Researcher: The target is an HTH hxlR-type domain-containing protein, and the binder is a 94-residue minibinder.

Target sequence: MSTEPSPIYRADCPSRTILDQIADKWSMLILMVLDEPHRFNAIKRRLDGITQRVLTQTLRKLERNGMVTRTVIDGKILGVEYALTPLGQSLKAPFNALYDWTVENMEMILAYQSDYDSNDKSVIK

Starting binder sequence: SVSEAEARRLAREAERLVARMERAEPDGPEFRRLRNRLYRIFDLVADYLGRQGDPAADEVDNSRDDADMDEGDPALALRFIEQAARIALEELGQ

Backbone model:
């Protein structure tokens, strides 16, 4: 007999563990940029502000979780291309929806931030 | 940021360090130390070339980044490092 537990977001829940690994801004943006295969530097240039170290760490994490694959191209110049797997491709739609939401609500959110920061004046000059 | 003269010196130093890296124990302490020095050289050289509008900056950056992504395969990483050093020397007058 199965029991239905209350809705919980336990720390050891598999979904929560997966979110920890893939649901950060750089992971979302990398998947959005990989509309076609790209070299590392091309990805970096499209993600203003990302450091080489953060991109490296994020790509390794995405590869480990099956979202991204690497292909070594052994031509006159040796290179590597990064591309989405079918699983990674399937995650673009939810990430695009979240990104679109932030664009649509940016002005309202910034106004809330400004109001909050203006009212947080507990420190005497 | 580095001058043209410093970039040329760094490119020649990279060639020498690659030769040492080729003789070092793969993924041993000397190999890893030389790799870290070479990565810094490549970053400085690519920055100089990029400020000059030279497209080789992208190839040096890509090679360095590809080597870093392949840290678990020292032989392949070394091929990328050799490539970055070669490109730097070709562009900086060796």
């Amino acid at each position: 007999m199965s029991t239905e537990p209350s809705p919980i977001y336990r720390a050891d829940c598999p979904s929560r563990t997966i979110l920890d690994q893939i649901a950060d801004k750089w992971s979302m943006l990398i998947l959005m940029v990989l509309d076609e295969p790209h070299r590392f530097n091309a990805i970096k240039r499209r993600l203003d502000g990302i450091t080489q170290r953060v991109l490296t760490q994020t790509l390794r994490k995405l590869e480990r979780n099956g979202m991204v694959t690497r292909t070594v191209i052994d031509g006159k110049i040796l290179g590597v291309e990064y591309a989405l797997t079918p699983l990674g491709q399937s995650l673009k739609a939810p990430f695009n929806a979240l990104y679109d939401w932030t664009v649509e609500n940016m002005e309202m959110i910034l106004a809330y931030q400004s109001d909050y920061d203006s009212n947080d004046k507990s420190v005497i000059k | 940021s580095v001058s043209e003269a410093e970039a040329r010196r760094l490119a020649r130093e990279a060639e020498r360090l690659v030769a040492r890296m080729e003789r070092a124990e793969p993924d041993g302490p000397e190999f890893r130390r030389l790799r870290n020095r070479l990565y810094r050289i490549f970053d400085l050289v690519a920055d100089y070339l990029g400020r000059q509008g030279d497209p080789a900056a992208d190839e040096v950056d890509n090679s360095r980044d590809d080597a870093d992504m392949d840290e678990g395969d020292p032989a392949l990483a070394l091929r990328f490092i050799e490539q970055a050093a070669r490109i730097a020397l070709e562009e900086l007058g060796q």

What is the site like?

Modeller: The target's helices present Phe40, Asn41, Gln52 and Thr56, while its strands offer a nonpolar patch around Leu78 and Val80. Its Arg39, Arg45, Arg60 and Arg70 add positive charge. Binder helices 3 and 4 cover this surface. All structures and outcomes here are computed, and none is measured.

Researcher: The starting design is our reference until a variant outranks it. What happens with Arg64 to Phe plus Asp68 to Val, in binder helix 3?

Modeller: The pair is predicted to be neutral and is not kept. Phe64 rests against target Gln52, which the arginine only grazes. Val68 meets target Thr56 and retains the backbone hydrogen bond to target Arg60. Binder Met69 loses its contact with that arginine, perhaps offsetting the added packing.

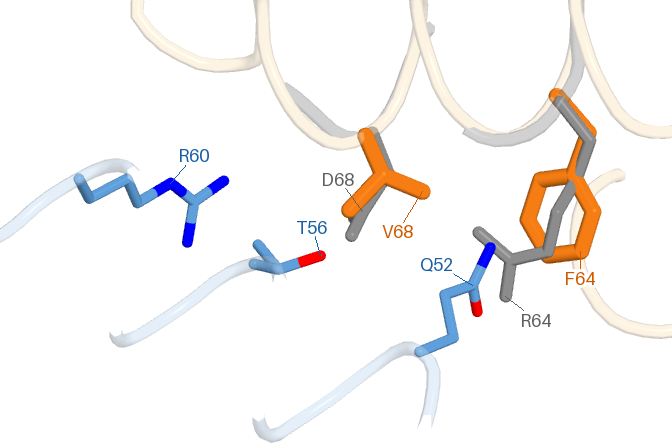
Arg64 to Phe and Asp68 to Val near target Gln52, Thr56 and Arg60, with old side chains gray, new ones orange and target residues blue. Each close-up shows one of several predicted models, with close polar atoms joined by dashes; the discussion ignores those that don't recur across predictions.

Researcher: And Gln83 to Phe, in helix 4?

Modeller: It ranks worse. Gln83 lies against target Ile77 and Leu78 and hydrogen-bonds to the latter's backbone. A phenyl ring cannot make that bond, a plausible cause, though the variant cannot be placed reliably on the target.

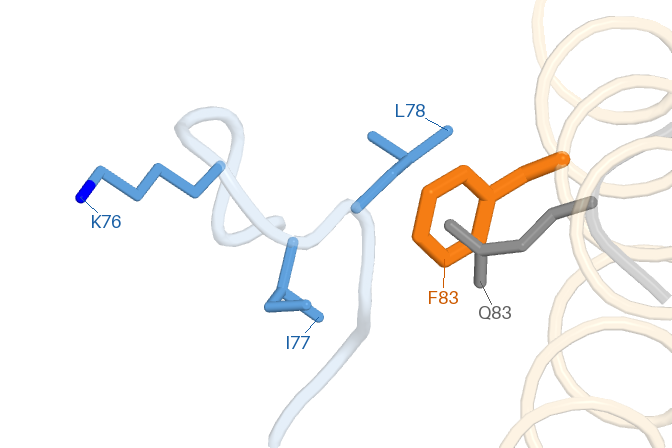
Gln83 to Phe, beside target Ile77 and Leu78.

Researcher: What about Asp66 to Gly, in helix 3?

Modeller: Computed binding is about level, so Asp66 stays. Glycine gives up a salt bridge to target Arg39, a hydrogen bond to the backbone of target Val80 and most of the packing there. Other contacts shift both ways, and a new bridge from binder Glu59 to target Arg39 may help compensate.

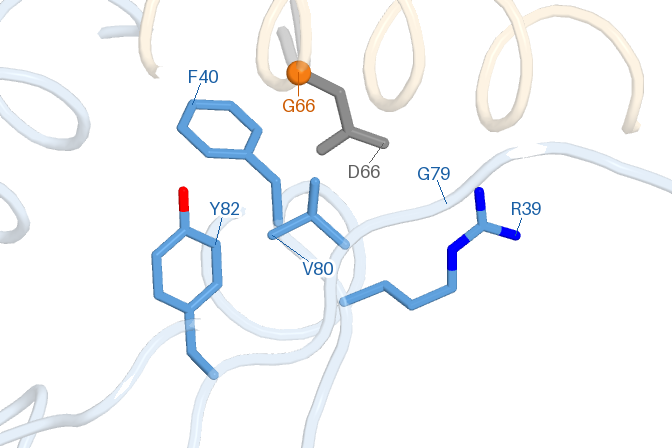
Asp66 to Gly, with target Arg39, Val80 and Tyr82.

Researcher: How does Gln83 to Leu fare?

Modeller: It is predicted to be strongly deleterious. Leucine is close to glutamine in size but lacks the amide that bonds to the backbone of target Leu78. That suggests the polar tip matters, although the new contacts are too uncertain to read.

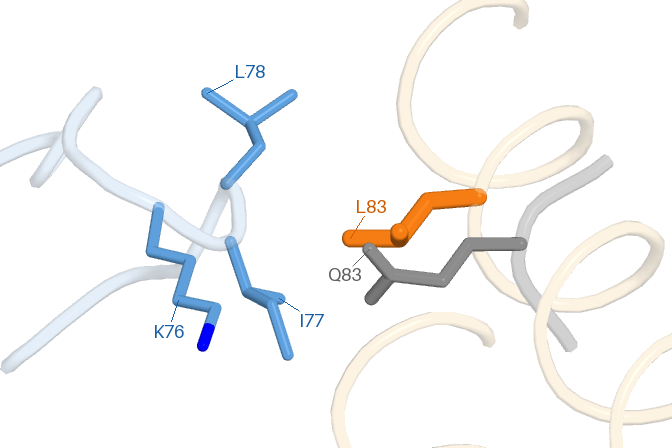
Gln83 to Leu, near target Ile77 and Leu78.

Researcher: What does Phe80 to Tyr do in helix 4?

Modeller: Computed binding goes down. Phe80 covers target Leu78, Gly79 and Val80. An added hydroxyl may be hard to accommodate on this nonpolar patch, but there is no dependable structure to confirm it.

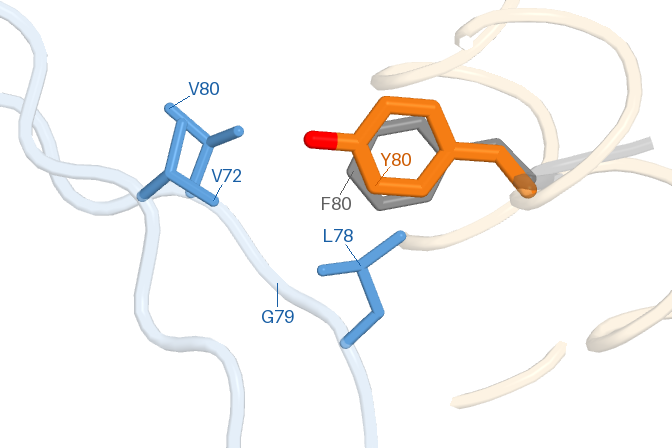
Phe80 to Tyr, with target Leu78, Gly79 and Val80.

Researcher: And Asp70 to Gln, in helix 3, together with Gln83 to Trp?

Modeller: This trial ranks worse. It removes both the charge that pairs with target Arg70 and the amide that bonds to target Leu78. The binder's placement becomes uncertain, and neither mutation can be blamed alone.

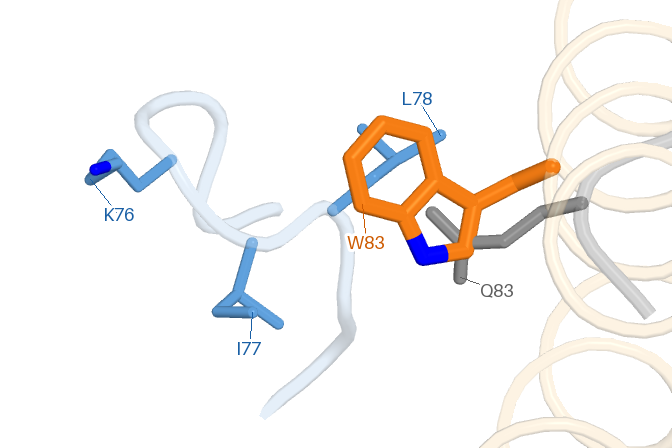
Gln83 to Trp, beside target Ile77 and Leu78.

Researcher: What about Met69 to Asp in helix 3, with Arg79 to Gln in helix 4?

Modeller: Together they are predicted to weaken binding greatly. Met69 nestles among target Phe40, Thr56, Leu59, Arg60, Arg70 and Tyr82, while binder Arg79 forms a salt bridge with target Asp74. Losing both nonpolar packing and a charge pair could explain it, but no trustworthy arrangement emerges.

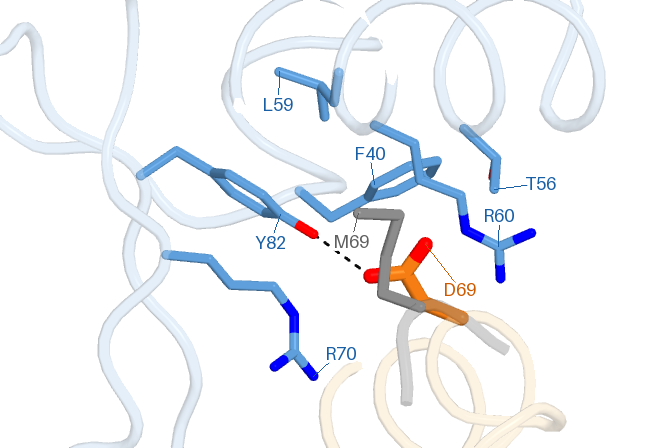
Met69 to Asp, among target Phe40, Leu59, Arg60, Arg70 and Tyr82.

Researcher: And Met69 to Tyr alone?

Modeller: It is predicted to be neutral, so methionine stays. The ring keeps the packing against target Leu59, Arg60, Arg70 and Tyr82, loses target Phe40 and Thr56, and adds a hydrogen bond to target Glu63. Another large, mostly nonpolar side chain apparently fits here.

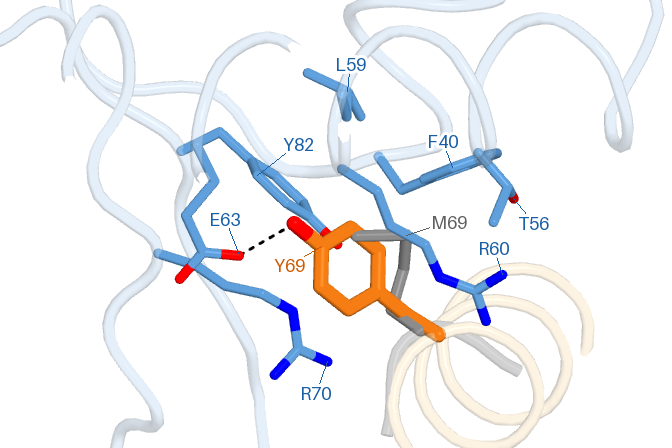
Met69 to Tyr, with target Leu59, Arg60, Glu63, Arg70 and Tyr82.

Researcher: What comes of Asp65 to His, in helix 3?

Modeller: It ranks better and becomes the reference. Aspartate simply lies against target Phe40, whereas histidine also touches and hydrogen-bonds to target Gln52. A ring probably suits that aromatic neighbour better than a carboxylate does. Binder Glu59 also gains a salt bridge to target Arg39, and binder Asp61 a hydrogen bond to target Asn41.

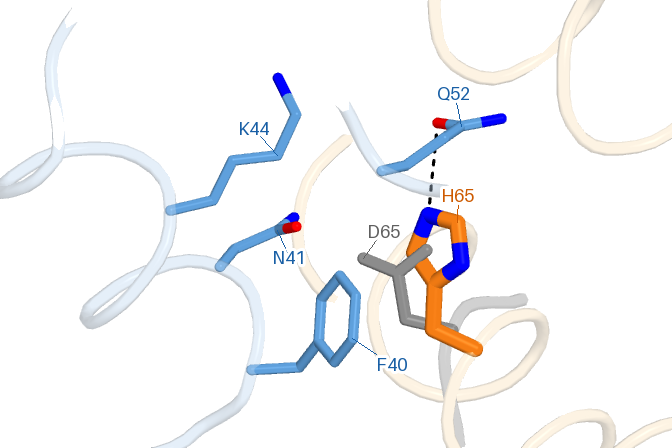
Asp65 to His, near target Phe40 and Gln52.

Researcher: With His65 in place, how does Asp61 to Thr do, one helical turn away?

Modeller: It is predicted to be deleterious. Threonine still touches target Asn41 but loses aspartate's hydrogen bond to it, and binder Asn62 stops packing there. It seems to offer nothing in exchange.

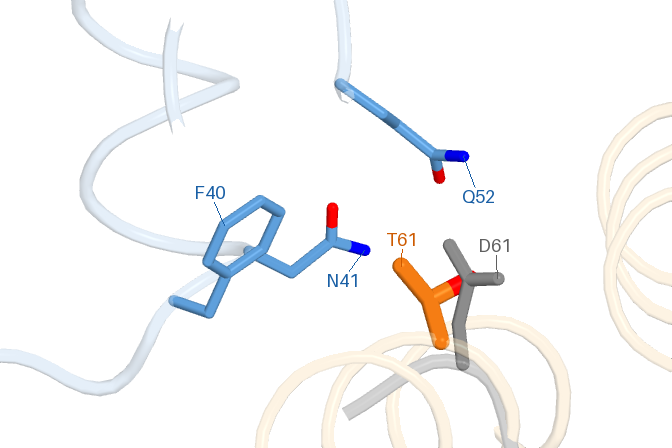
Asp61 to Thr, beside target Phe40 and Asn41.

Researcher: And Asp58 to Gln, in the same helix?

Modeller: Computed binding falls. Asp58 hydrogen-bonds to target Asn41 and pairs with target Arg45. Glutamine has a backbone hydrogen bond to that asparagine but no charge for the arginine, so the missing salt bridge is the likely cost.

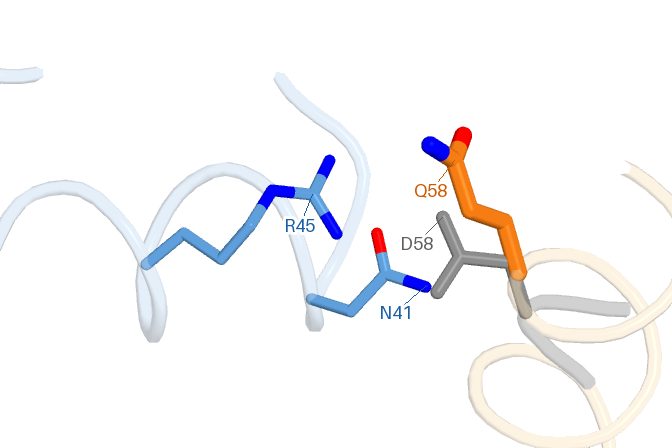
Asp58 to Gln, with target Asn41 and Arg45.

Researcher: What about Met69 to Gln?

Modeller: It ranks far worse. Methionine's packing against target Thr56, Leu59, Arg60, Arg70 and Tyr82 shrinks to Arg70 alone. A new hydrogen bond to the backbone of target Thr56 appears a poor substitute for that nonpolar contact.

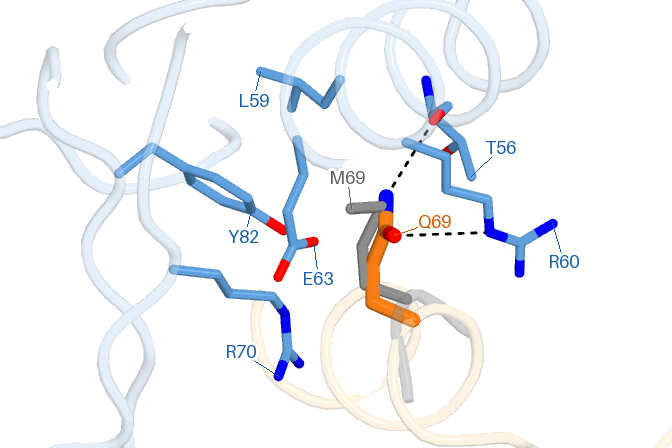
Met69 to Gln, among target Thr56, Leu59, Arg70 and Tyr82.

Researcher: How does Asp66 to Gly behave in the His65 reference?

Modeller: Here it is predicted to weaken binding. The bonds to target Arg39 and Val80 vanish again, and binder His65 moves from target Gln52 to Thr56 and Tyr82. Binder Glu59 already pairs with target Arg39 in this reference, so it may have no fresh compensation to offer.

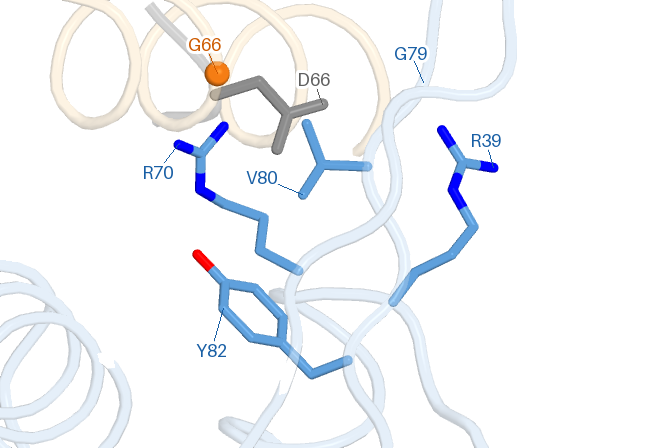
Asp66 to Gly, near target Arg39, Val80 and Tyr82.

Researcher: And Met69 to Arg?

Modeller: That ranks worse. Arginine preserves some packing, bridges to target Glu63 and hydrogen-bonds to target Tyr82, but puts its positive charge beside target Arg60 and Arg70. Repulsion may outweigh the gains, and binder Asp68 also loses its bonds to target Arg60.

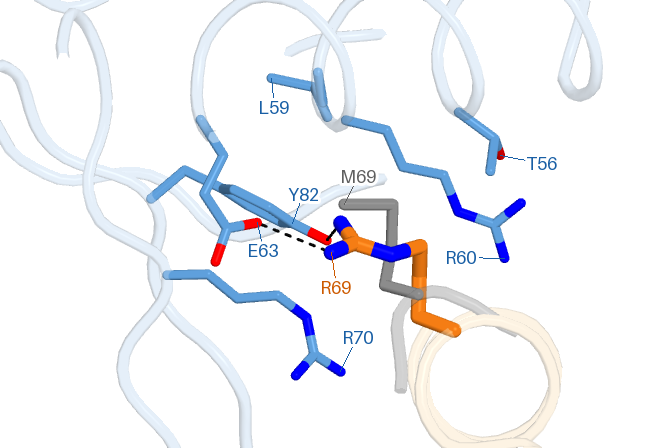
Met69 to Arg, with target Arg60, Glu63 and Arg70.

Researcher: What happens when Met69 to Lys accompanies Asp70 to Tyr?

Modeller: Computed binding drops sharply. Lys69 loses methionine's packing and makes only a backbone hydrogen bond to target Arg70. Tyr70 lies against target Arg70, Val72 and Val80 but cannot form aspartate's salt bridge. Either loss, or both, could be responsible.

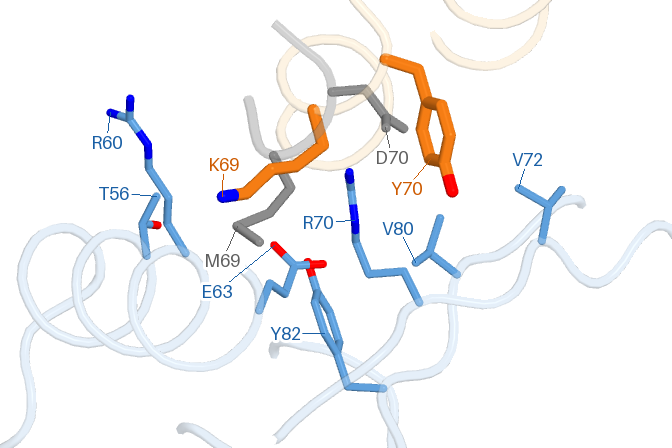
Met69 to Lys and Asp70 to Tyr, near target Arg60, Arg70, Val72 and Val80.

Researcher: And Asp61 to Val together with Asp66 to Gly?

Modeller: The pair is predicted to be beneficial, and both mutations join the reference. Val61 trades the hydrogen bond to target Asn41 for packing that extends to target Phe40. Gly66 only brushes target Val80, and binder His65 shifts toward target Thr56. Since Gly66 alone ranks worse on the same reference, valine appears to supply the gain, at least alongside glycine. Its nonpolar branch may help by reaching the target's Phe40, a contact threonine does not make.

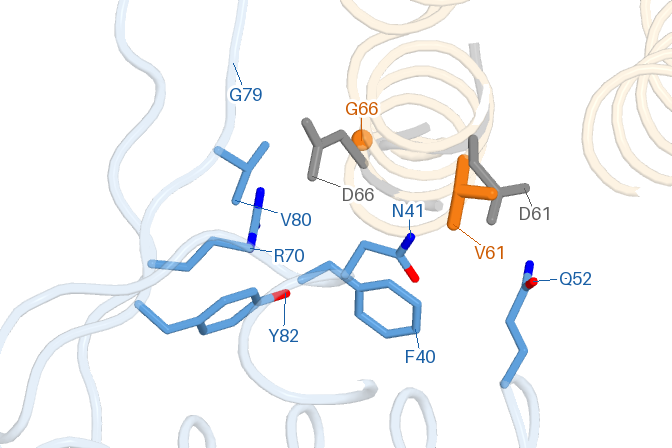
Asp61 to Val and Asp66 to Gly, with target Phe40, Asn41 and Val80.

Researcher: From there, what does Phe80 to Leu do?

Modeller: It ranks far worse. Leucine still meets target Leu78 and Val80 but misses Gly79 between them, and binder His65 loses its hold on target Tyr82. A flat ring probably covers the backbone exposed at a glycine better than a branched chain can.

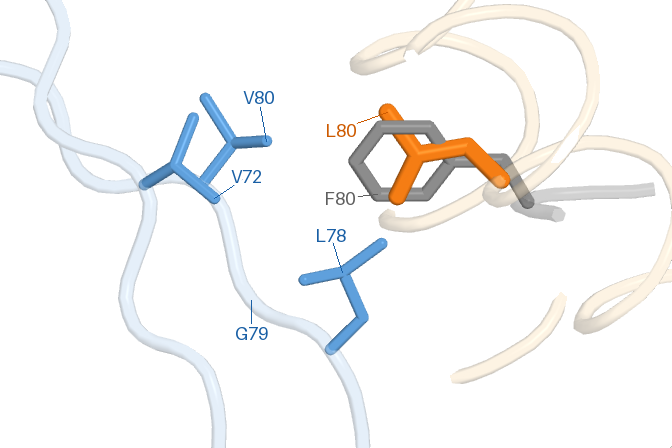
Phe80 to Leu, beside target Leu78, Gly79 and Val80.

Researcher: What about His65 to Met with Gln83 to Val?

Modeller: This trial is predicted to be strongly deleterious. Met65 touches target Phe40, Gln52 and Thr56 but lacks histidine's hydrogen bonds to target Thr56 and Tyr82. Val83 still contacts target Leu78, without the backbone bond or the reach to target Ile77. The lost hydrogen bonds are a likely cause, but the two effects cannot be separated.

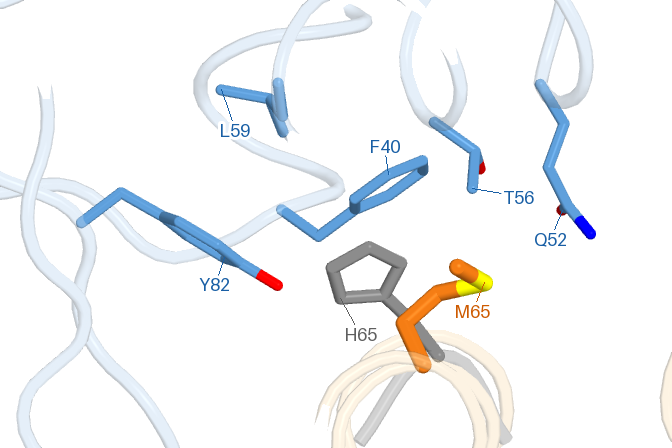
His65 to Met, among target Phe40, Gln52, Thr56 and Tyr82.

Researcher: And Gly50 to Asp, in helix 2?

Modeller: Computed binding goes up, and the mutation is kept. Glycine has no lasting contact with the target, whereas aspartate forms a salt bridge with target Arg45. Binder Asp58 pairs with that arginine too, so the new charge seems to reinforce an existing attraction.

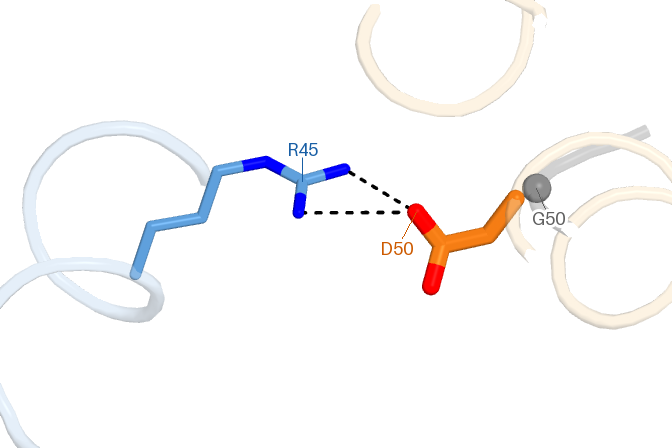
Gly50 to Asp, with target Arg45.

Researcher: Which design ranks best overall?

Modeller: The one carrying Gly50 to Asp, Asp61 to Val, Asp65 to His and Asp66 to Gly. It ranks far better than the start, and its interface is predicted with confidence.

Its sequence: SVSEAEARRLAREAERLVARMERAEPDGPEFRRLRNRLYRIFDLVADYLDRQGDPAADEVVNSRHGADMDEGDPALALRFIEQAARIALEELGQ

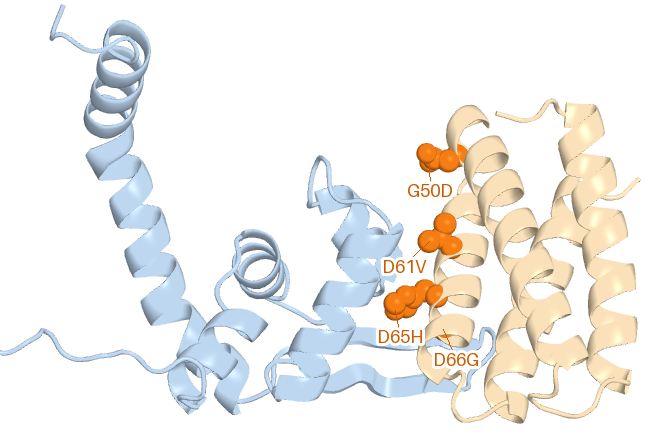
The whole final complex, with the target pale blue, the binder pale orange and side chains that differ from the start as orange spheres.

Researcher: So what does this target want from a binder?

Modeller: The predictions favor acidic side chains facing its arginines: binder Asp50 and Asp58 for target Arg45, Glu59 for target Arg39, Asp68 for target Arg60 and Asp70 for target Arg70. Binder Arg79 complements target Asp74. Near target Phe40, however, they favor replacing acids with nonpolar Val61, seen only with Gly66, and with His65, which both packs and hydrogen-bonds.

Binder position 69 does best with a large, mostly nonpolar residue, methionine or tyrosine, while variants with glutamine or a charge there rank lower. On helix 4, the predictions favor Phe80 over the target's Leu78 to Val80 stretch, and Gln83 bonded to that strand's backbone. They argue against tyrosine or leucine at binder position 80, and against hydrophobic replacements at 83.